Nanobody designs against a VRR-NUC domain-containing protein

The surface covered by this nanobody comprised a helix, the loop after it, and a strand near the C-terminus of the target, a VRR-NUC domain-containing protein from Acetobacteraceae. Every structure and binding outcome here was computed, and nothing was measured.

Target sequence: MSHEEDRLHTHIWRALQILLPDDVVAWSNENRRNGQREGARRKARGCIAGVPDMQFTHAGRTLYVEIKTPTGTVSKEQRALHKRLKVSGASVAVCRSLDDVISFLSREGISLRGEVMA

Starting binder: DVQLVESGGGLVQPGGSLRLSCAASGRTLSDLDVGWFRQAPGKEREFIGAIPAGDDFTYYAVSEKGRFTISRDNSKNTLYLQMNSLRPEDTAVYYCAARPPDGGRFGPENLDYWGQGTLVTVSS

In silico complex, binder last:
Amino acid sequence: MSHEEDRLHTHIWRALQILLPDDVVAWSNENRRNGQREGARRKARGCIAGVPDMQFTHAGRTLYVEIKTPTGTVSKEQRALHKRLKVSGASVAVCRSLDDVISFLSREGISLRGEVMA
Amino acid sequence: DVQLVESGGGLVQPGGSLRLSCAASGRTLSDLDVGWFRQAPGKEREFIGAIPAGDDFTYYAVSEKGRFTISRDNSKNTLYLQMNSLRPEDTAVYYCAARPPDGGRFGPENLDYWGQGTLVTVSS
């Protein structure tokens, strides 16, 4: 993950801390350890490559958001897992801005409790 | 530890304006997630708006869009709430609240520091 992508992720997450309503539970999935020993340990414990960056639970449904910079690409591992998640009944979106995330959540029936003013 | 002291509440006529202040000590406000809540009698605390730590964006409750403005003056370590076009239903105790930045939802159960509150009464 690039520094630009990290900053975008953090910006979006801070906004979501404020904007998400009470009936949504959300968290970030951190899966970026690159060391061979640590990678094997995480895999043995059931961590999977390509898990989307953010996860949301609302009304018994699971939603996923993959954060990318405007020019970032979705990896093979990410695409494969996104397909499986959708087949299992979850919603998955690739988002490149806070507005993309807000639009996705709105389409999925989540009403945010506030608005952003710059 | 952080201490927050609200001031500026009082009696105001409908349509009037009021500016609330929240003076902080112990830590720099720009290092904290900070915001305003209000509580009318018999109601739960209601989110008004917030400024996350290290952020230039301000976030407002949908119901308060356009009437209220939150600002932070780092030189005075003070958070402000400018309230315009006040209505009787804005009558409440207004609280400043803060926490060290974390990943949890910004709400009353996740905020470490609270001021004592300042009463705003909007009445003819």
């Amino acid at each position: 993950m690039s520094h630009e992508e990290d900053r975008l992720h953090t910006h979006i997450w801070r906004a979501l801390q404020i904007l998400l309503p009470d009936d949504v539970v959300a968290w970030s999935n951190e899966n970026r350890r690159n060391g061979q020993r640590e990678g094997a340990r995480r895999k043995a414990r059931g961590c999977i490559a390509g898990v989307p960056d953010m996860q949301f639970t609302h009304a018994g449904r699971t939603l996923y958001v993959e954060i990318k910079t405007p020019t970032g690409t979705v990896s093979k591992e990410q695409r494969a897992l996104h397909k499986r998640l959708k087949v299992s009944g979850a919603s998955v979106a690739v988002c490149r801005s806070l507005d993309d995330v807000i639009s996705f959540l709105s389409r999925e029936g989540i009403s945010l409790r506030g608005e952003v003013m710059a | 530890d952080v201490q927050l002291v609200e001031s500026g509440g009082g009696l105001v006529q409908p349509g009037g304006s009021l500016r609330l202040s929240c003076a902080a000590s112990g830590r720099t406000l720009s290092d904290l997630d900070v915001g305003w809540f209000r509580q009318a009698p018999g109601k739960e605390r209601e989110f008004i708006g917030a400024i996350p730590a290290g952020d230039d964006f301000t976030y407002y409750a949908v119901s308060e869009k356009g009437r209220f403005t939150i600002s932070r003056d780092n030189s005075k370590n003070t958070l402000y709430l400018q309230m315009n076009s006040l209505r009787p239903e804005d009558t409440a105790v207004y609280y400043c609240a803060a926490r060290p930045p974390d990943g949890g939802r910004f709400g009353p159960e996740n905020l470490d520091y609270w001021g004592q509150g300042t009463l705003v009464t909007v009445s003819s």

Numbering runs sequentially along each chain, without an antibody scheme. At the start, the binder's CDR2 lay against the target helix around Ile18, binder residues 58 to 62 ran alongside target residues 113 to 117, and CDR3 reached the target loop around Asp22. All swaps were in the binder, each made on the best design so far, called the working design.

The first design put leucine in place of Ala50, which touched target Ile18, and phenylalanine in place of Tyr59, which rested on target Ala15, Ile18, Leu19 and Val116. Under these swaps, predicted affinity moved sharply downward. No reliable complex emerged, so crowding at position 50 and loss of the tyrosine hydroxyl both remained possible causes.

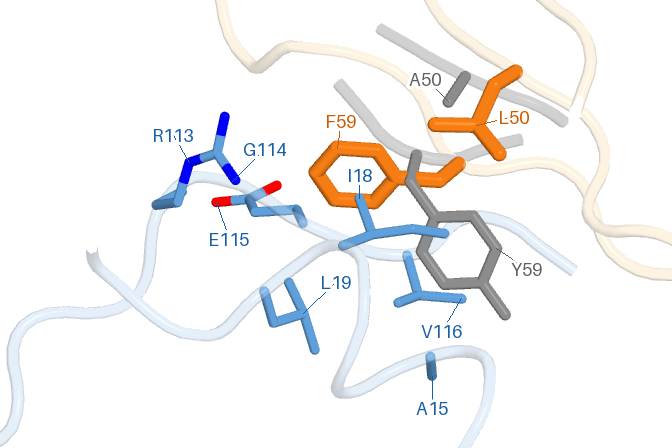
Leucine in place of Ala50 and phenylalanine in place of Tyr59, with old side chains gray, new ones orange, and target residues including Ala15, Ile18, Leu19 and Val116 blue. In every panel, a dashed line is a polar contact in that particular model; a bond that most other predictions lack is treated as absent in the text.

Next came isoleucine in place of Phe57, which contacted target His11, Val116 and Ala118, and phenylalanine in place of Leu111, a CDR3 residue with no lasting contact. Where these swaps were made, modelled affinity fell steeply. The binder could not be placed with confidence, leaving no contacts to explain the fall.

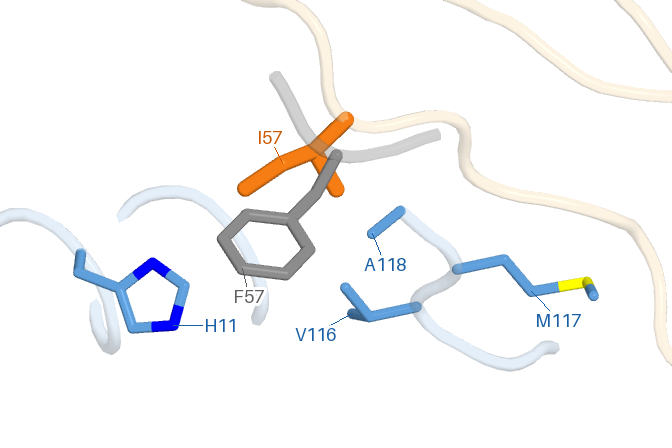
Isoleucine in place of Phe57, near target His11, Val116 and Ala118.

In CDR3, glycine went in place of Asp102 and tyrosine in place of Gly107, neither of which had touched the target consistently. Compared with the working design, this binder showed a predicted gain in affinity, and both swaps were kept. Tyr107 lay against target Asp22 and Arg113, hydrogen bonding to the Asp22 side chain and the loop backbone. Binder Arg105 traded its salt bridge with target Asp22 for contacts with Gln17, Leu20 and Pro21. The tyrosine plausibly filled an empty polar edge, though its effect was not isolated.

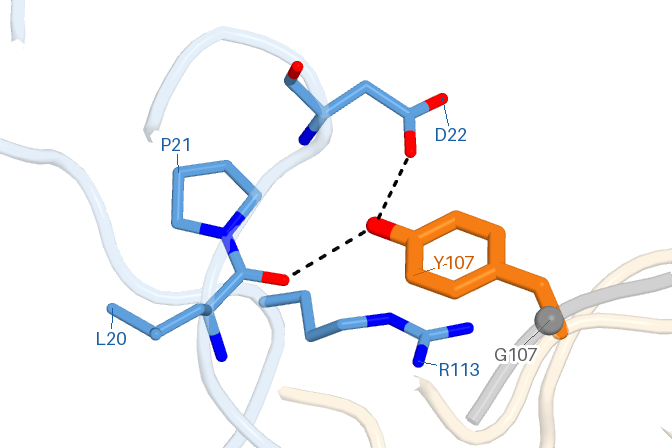
Tyrosine in place of Gly107, near target Leu20, Pro21, Asp22 and Arg113.

Isoleucine in place of Ala50, against target Ile18, was paired with histidine in place of Gly104, which grazed target Gln17. The mutant's computed binding was diminished. Both positions kept their contacts, and binder Asp55 even gained a salt bridge to target Arg14, so the contacts did not explain the loss.

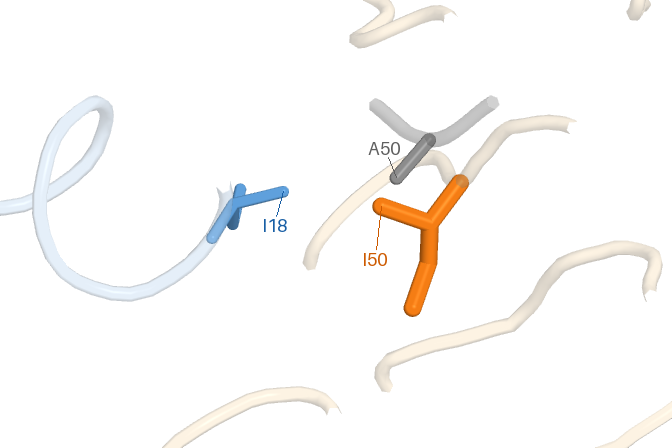
Isoleucine in place of Ala50, beside target Ile18.

A CDR2 design had leucine in place of Pro52, which touched target Ile18, and proline in place of Phe57, which met target His11, Val116 and Ala118. The prediction was a large improvement in binding, and this became the working design. Leu52 covered target Arg14 as well as Ile18, and binder Asp33 formed a salt bridge with that arginine. Pro57 only brushed target Val116 and Met117. Broader helix coverage, a better loop shape, or both may have outweighed the lost aromatic contacts.

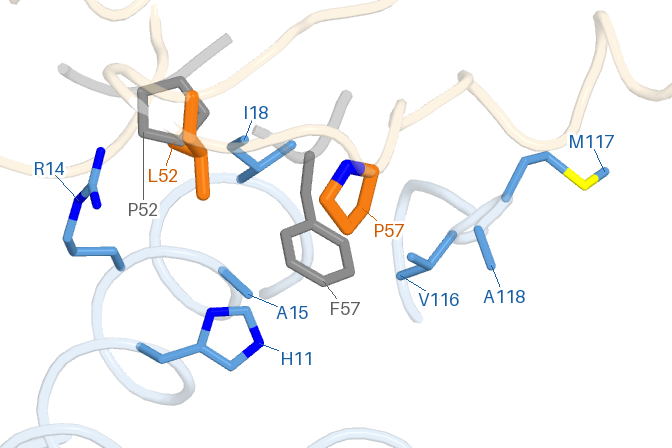
Leucine in place of Pro52 and proline in place of Phe57, near target His11, Arg14, Ile18 and Val116.

Proline then went back in place of Leu52, on target Arg14 and Ile18, and phenylalanine in place of Pro57, at the edge of the target strand. With them came glycine in place of Tyr107, on target Asp22 and Arg113, and phenylalanine in place of the noncontacting Leu111. This variant's predicted affinity sank far below that of the working design. It gave no dependable bound structure, and undoing earlier gains was the likely cause.

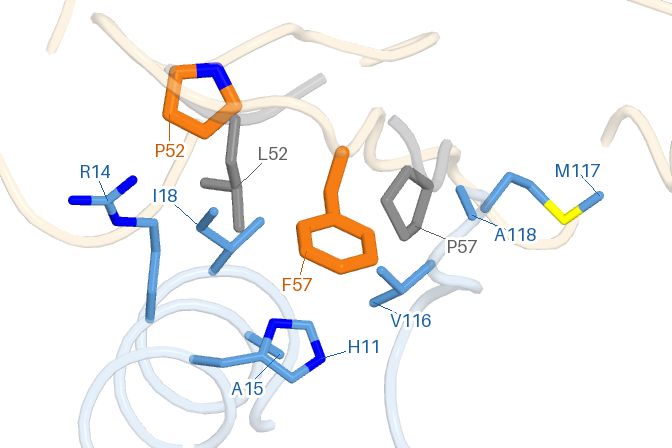
Proline in place of Leu52 and phenylalanine in place of Pro57, near target His11, Arg14, Ile18 and Val116.

Another design placed glutamate in place of Asp55, hydrogen bonded to target His11, and glutamate in place of Gly104, lightly touching target Gln17. It also had isoleucine in place of Asp56 and serine in place of Gly102, both without steady contacts. Under these swaps, expected affinity moved upward, and all four were carried forward. Glu55 kept the bond to target His11, while the other new residues touched little or nothing. Binder Gly103 and Arg105 gained hydrogen bonds to target Trp13 and Leu20 respectively, although some contacts elsewhere were lost. The loops may have settled better, but no single swap could be credited.

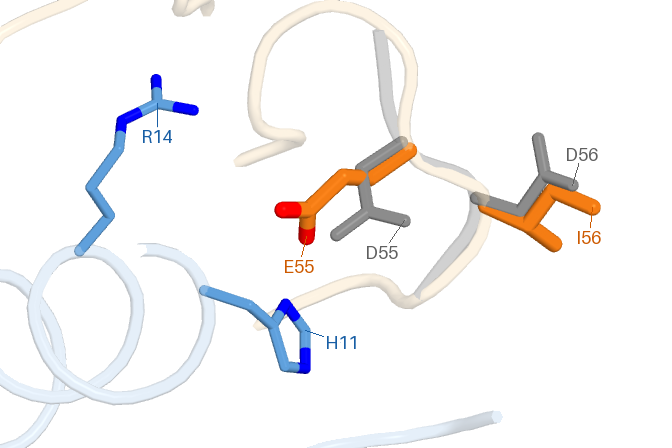
Glutamate in place of Asp55 and isoleucine in place of Asp56, near target His11 and Arg14.

Serine in place of Glu55, the partner of target His11, was combined with tryptophan in place of Arg105, which leaned on target Gln17 and hydrogen bonded to the backbone of Leu20, Pro21 and Val24. Where these swaps were made, predicted affinity dropped a long way. Ser55 lost contact, and Trp105 lay on target Leu20, Val24, Val25 and Ala26 without the arginine's bonds. Nonpolar contact apparently could not repay the polar losses at the two sites.

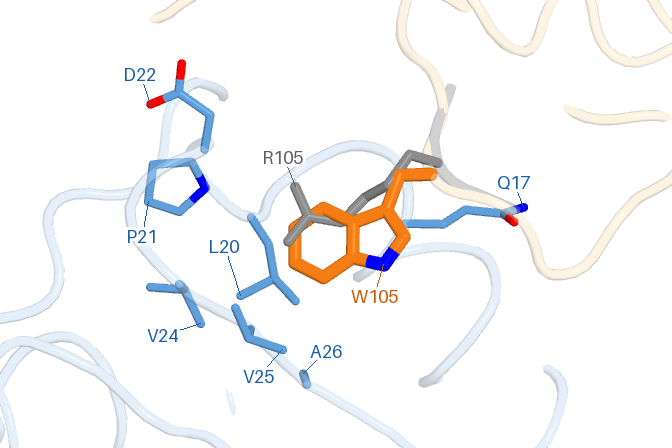
Tryptophan in place of Arg105, near target Gln17, Leu20, Pro21 and Val24.

In CDR1, asparagine went in place of Ser30 and serine in place of Asp31, neither in regular contact with the target. Compared with the working design, this binder showed essentially no change in modelled affinity. The new residues also stayed off the interface, which probably explained the result, and were not kept.

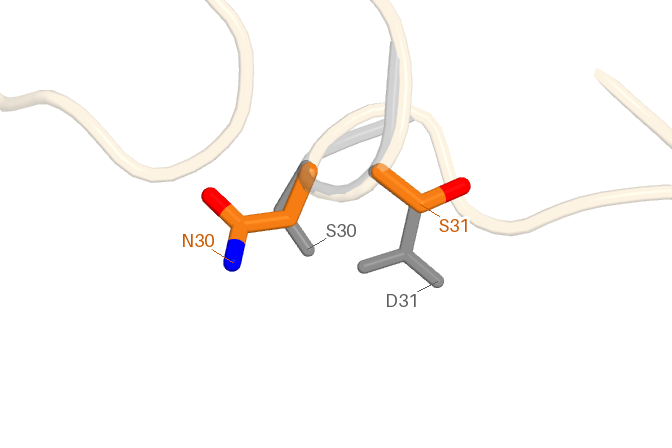
Asparagine in place of Ser30 and serine in place of Asp31, with no target residue near enough to draw.

The next design had glycine in place of Thr58, backbone-paired with target Met117, and phenylalanine in place of Tyr59, on the hydrophobic patch around target Ile18. It added glutamate in place of Ser102, grazing target Arg14, and tryptophan in place of Phe106, which touched target Ile18 and bonded through its backbone to Gln17 and Arg113. The mutant's predicted binding was diminished. Both new rings kept the old contacts, Phe59 also reached target Leu98, and Glu102 remained peripheral. However, binder Tyr60 switched its backbone bond from target Glu115 to Met117, and binder positions 58 and 62 lost theirs. Disturbed strand pairing was a plausible cost.

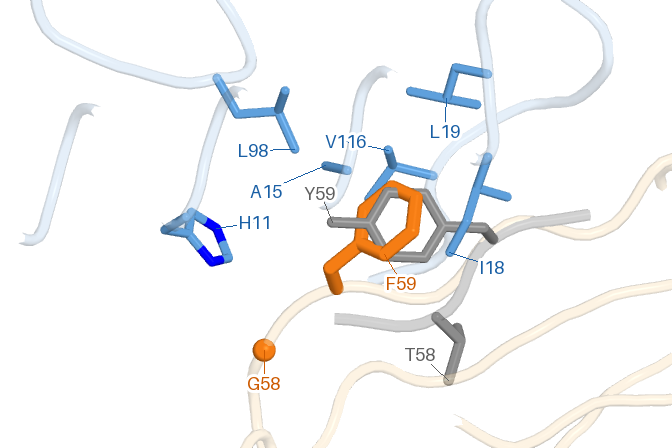
Glycine in place of Thr58 and phenylalanine in place of Tyr59, with the old binder laid onto the new pose, near target Ile18, Leu19, Leu98 and Val116.

Leucine in place of Tyr59, on that same patch, accompanied arginine in place of Tyr107, which bonded to target Asp22 and rested on Arg113. The computed outcome was a severe impairment of binding. Leu59 retained its neighbours, while Arg107 formed a salt bridge with target Asp22 but sat close to the positive Arg113. Binder Phe47 and Phe106 both lost contact with that target arginine. Charge repulsion or poorer filling of the patch could have been responsible.

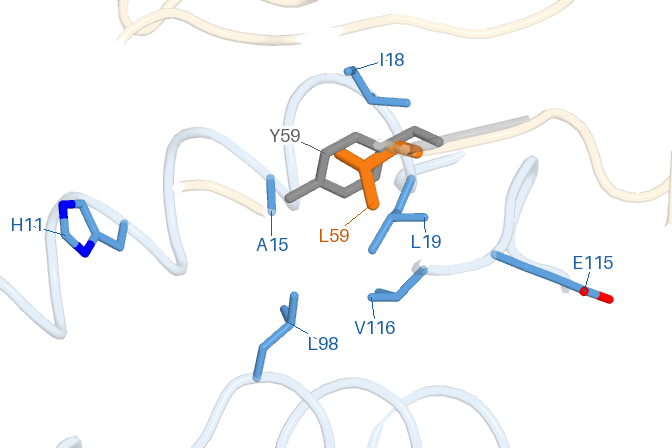
Leucine in place of Tyr59, near target Ala15, Ile18, Leu19 and Val116.

Alanine in place of Pro108 and phenylalanine in place of Leu111 altered CDR3 positions lacking stable contacts. This variant's predicted affinity stayed about level with the working design, which was retained. Neither new residue engaged the target, hinting that the earlier losses involving Phe111 came from its companion swaps.

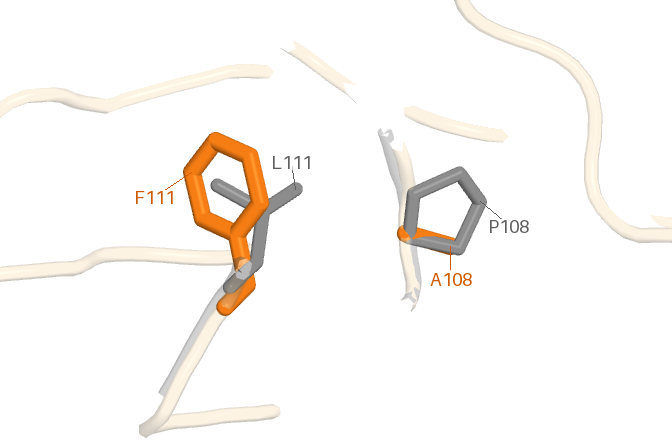
Alanine in place of Pro108 and phenylalanine in place of Leu111, with no target residue within drawing range.

Aspartate then went in place of Ser102, at the fringe of target Arg14, and isoleucine in place of Arg105, bonded to the target loop backbone. Under these swaps, modelled affinity moved far downward. Ile105 touched target Trp13, Gln17 and Leu20, but its side chain could donate no hydrogen bonds, a likely cost. Asp102 made no lasting contact, and the binder also lost its bonds from Asp33, Glu55 and Thr58.

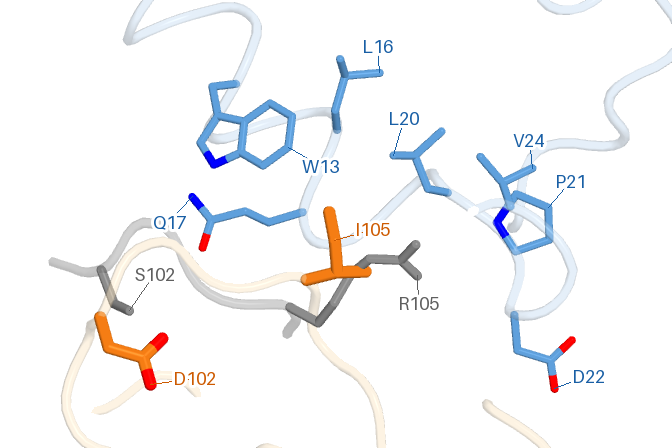
Aspartate in place of Ser102 and isoleucine in place of Arg105, near target Trp13, Gln17, Leu20 and Val24.

Serine in place of Leu52, which covered target Arg14 and Ile18, came with leucine in place of Phe106, also on target Ile18. Where these swaps were made, expected affinity fell heavily. Leu106 preserved the old contacts, but Ser52 scarcely reached target Ile18, and binder Asp33 and Glu55 lost their links to the helix. The smaller side chains probably buried the helix less well.

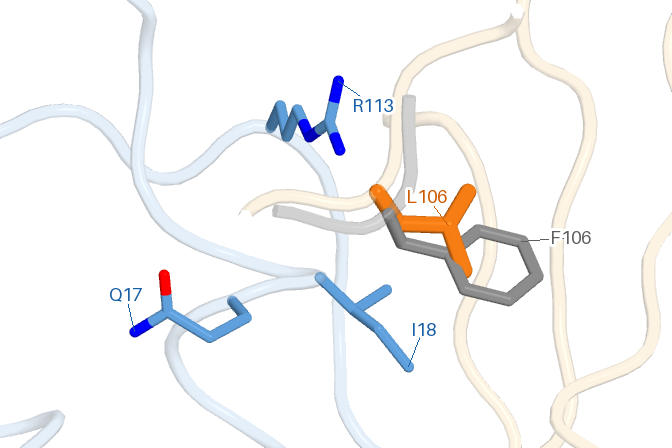
Leucine in place of Phe106, near target Gln17, Ile18 and Arg113.

Asparagine in place of Pro57, which skimmed target Val116 and Met117, was tried with glutamine in place of Gly103, whose backbone bonded to target Trp13. The mutant's computed binding was reduced. Asn57 rested on target Val116 and Gln103 on target Trp13 and Arg14, but backbone bonds from binder 103 to target Trp13 and from binder 106 to target Arg113 disappeared. Proline and glycine may have mattered more for loop shape than for contact.

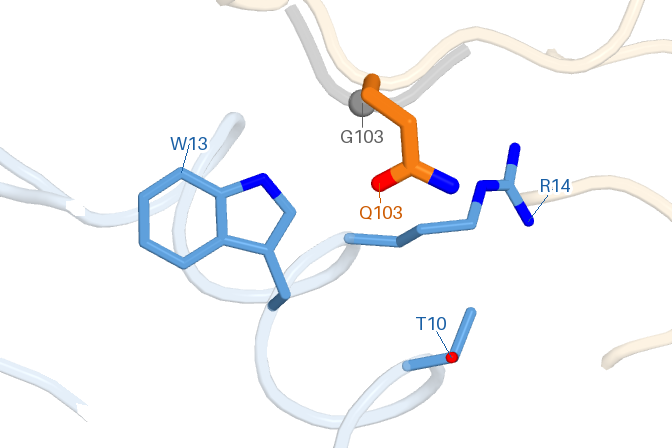
Glutamine in place of Gly103, near target Thr10, Trp13 and Arg14.

Glutamine in place of Gly103, the partner of target Trp13, was also paired with phenylalanine in place of Arg105, which held the target loop backbone. Compared with the working design, this binder showed a large predicted loss of affinity. Gln103 kept its backbone bond this time, while Phe105 lay on target Trp13 and Leu20 without hydrogen bonding. Every design lacking Arg105 had fared much worse, suggesting that its bonds mattered, although it was never swapped alone.

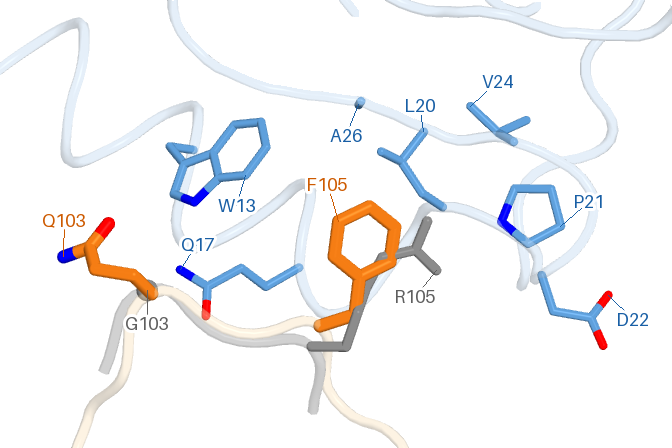
Glutamine in place of Gly103 and phenylalanine in place of Arg105, near target Trp13, Gln17, Leu20 and Val24.

The best design overall was the seventh, predicted to bind far better than the start. It carried Leu52, Glu55, Ile56, Pro57, Ser102, Glu104 and Tyr107.

Final binder: DVQLVESGGGLVQPGGSLRLSCAASGRTLSDLDVGWFRQAPGKEREFIGAILAGEIPTYYAVSEKGRFTISRDNSKNTLYLQMNSLRPEDTAVYYCAARPPSGERFYPENLDYWGQGTLVTVSS

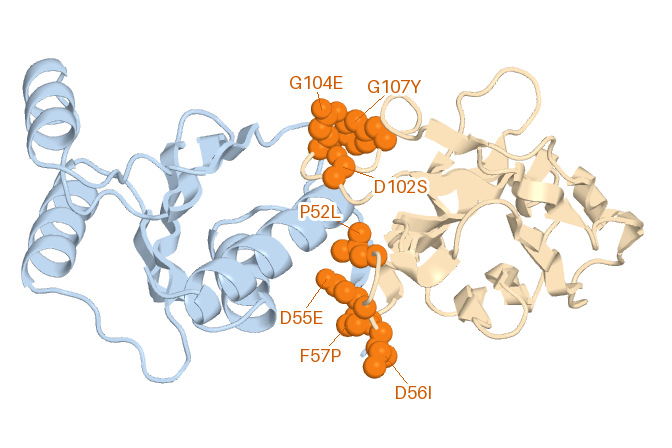
The whole final complex, with the target pale blue, the binder pale orange, and side chains that differ from the start as orange spheres.

Because swaps came in groups, the preferences at single positions remained inferences. The predictions favored a binder that covered target Ile18 with sizeable hydrophobic or aromatic side chains, here Phe47, Leu52, Tyr59 and Phe106, and paired with the target strand through the backbone of Thr58, Tyr60 and Val62. Around that core, they favored acidic binder residues at 33 and 55 for target Arg14 and His11, arginine at 105 to donate hydrogen bonds to the target loop backbone, and neutral tyrosine at 107 against target Asp22 and Arg113. They also leaned toward keeping the binder's small Ala50 and its loop-shaping Pro57 and Gly103. The binder changes to avoid, by these predictions, were nonpolar residues at 105, positive charge at 107, smaller side chains over the hydrophobic patch, and glycine in the paired strand.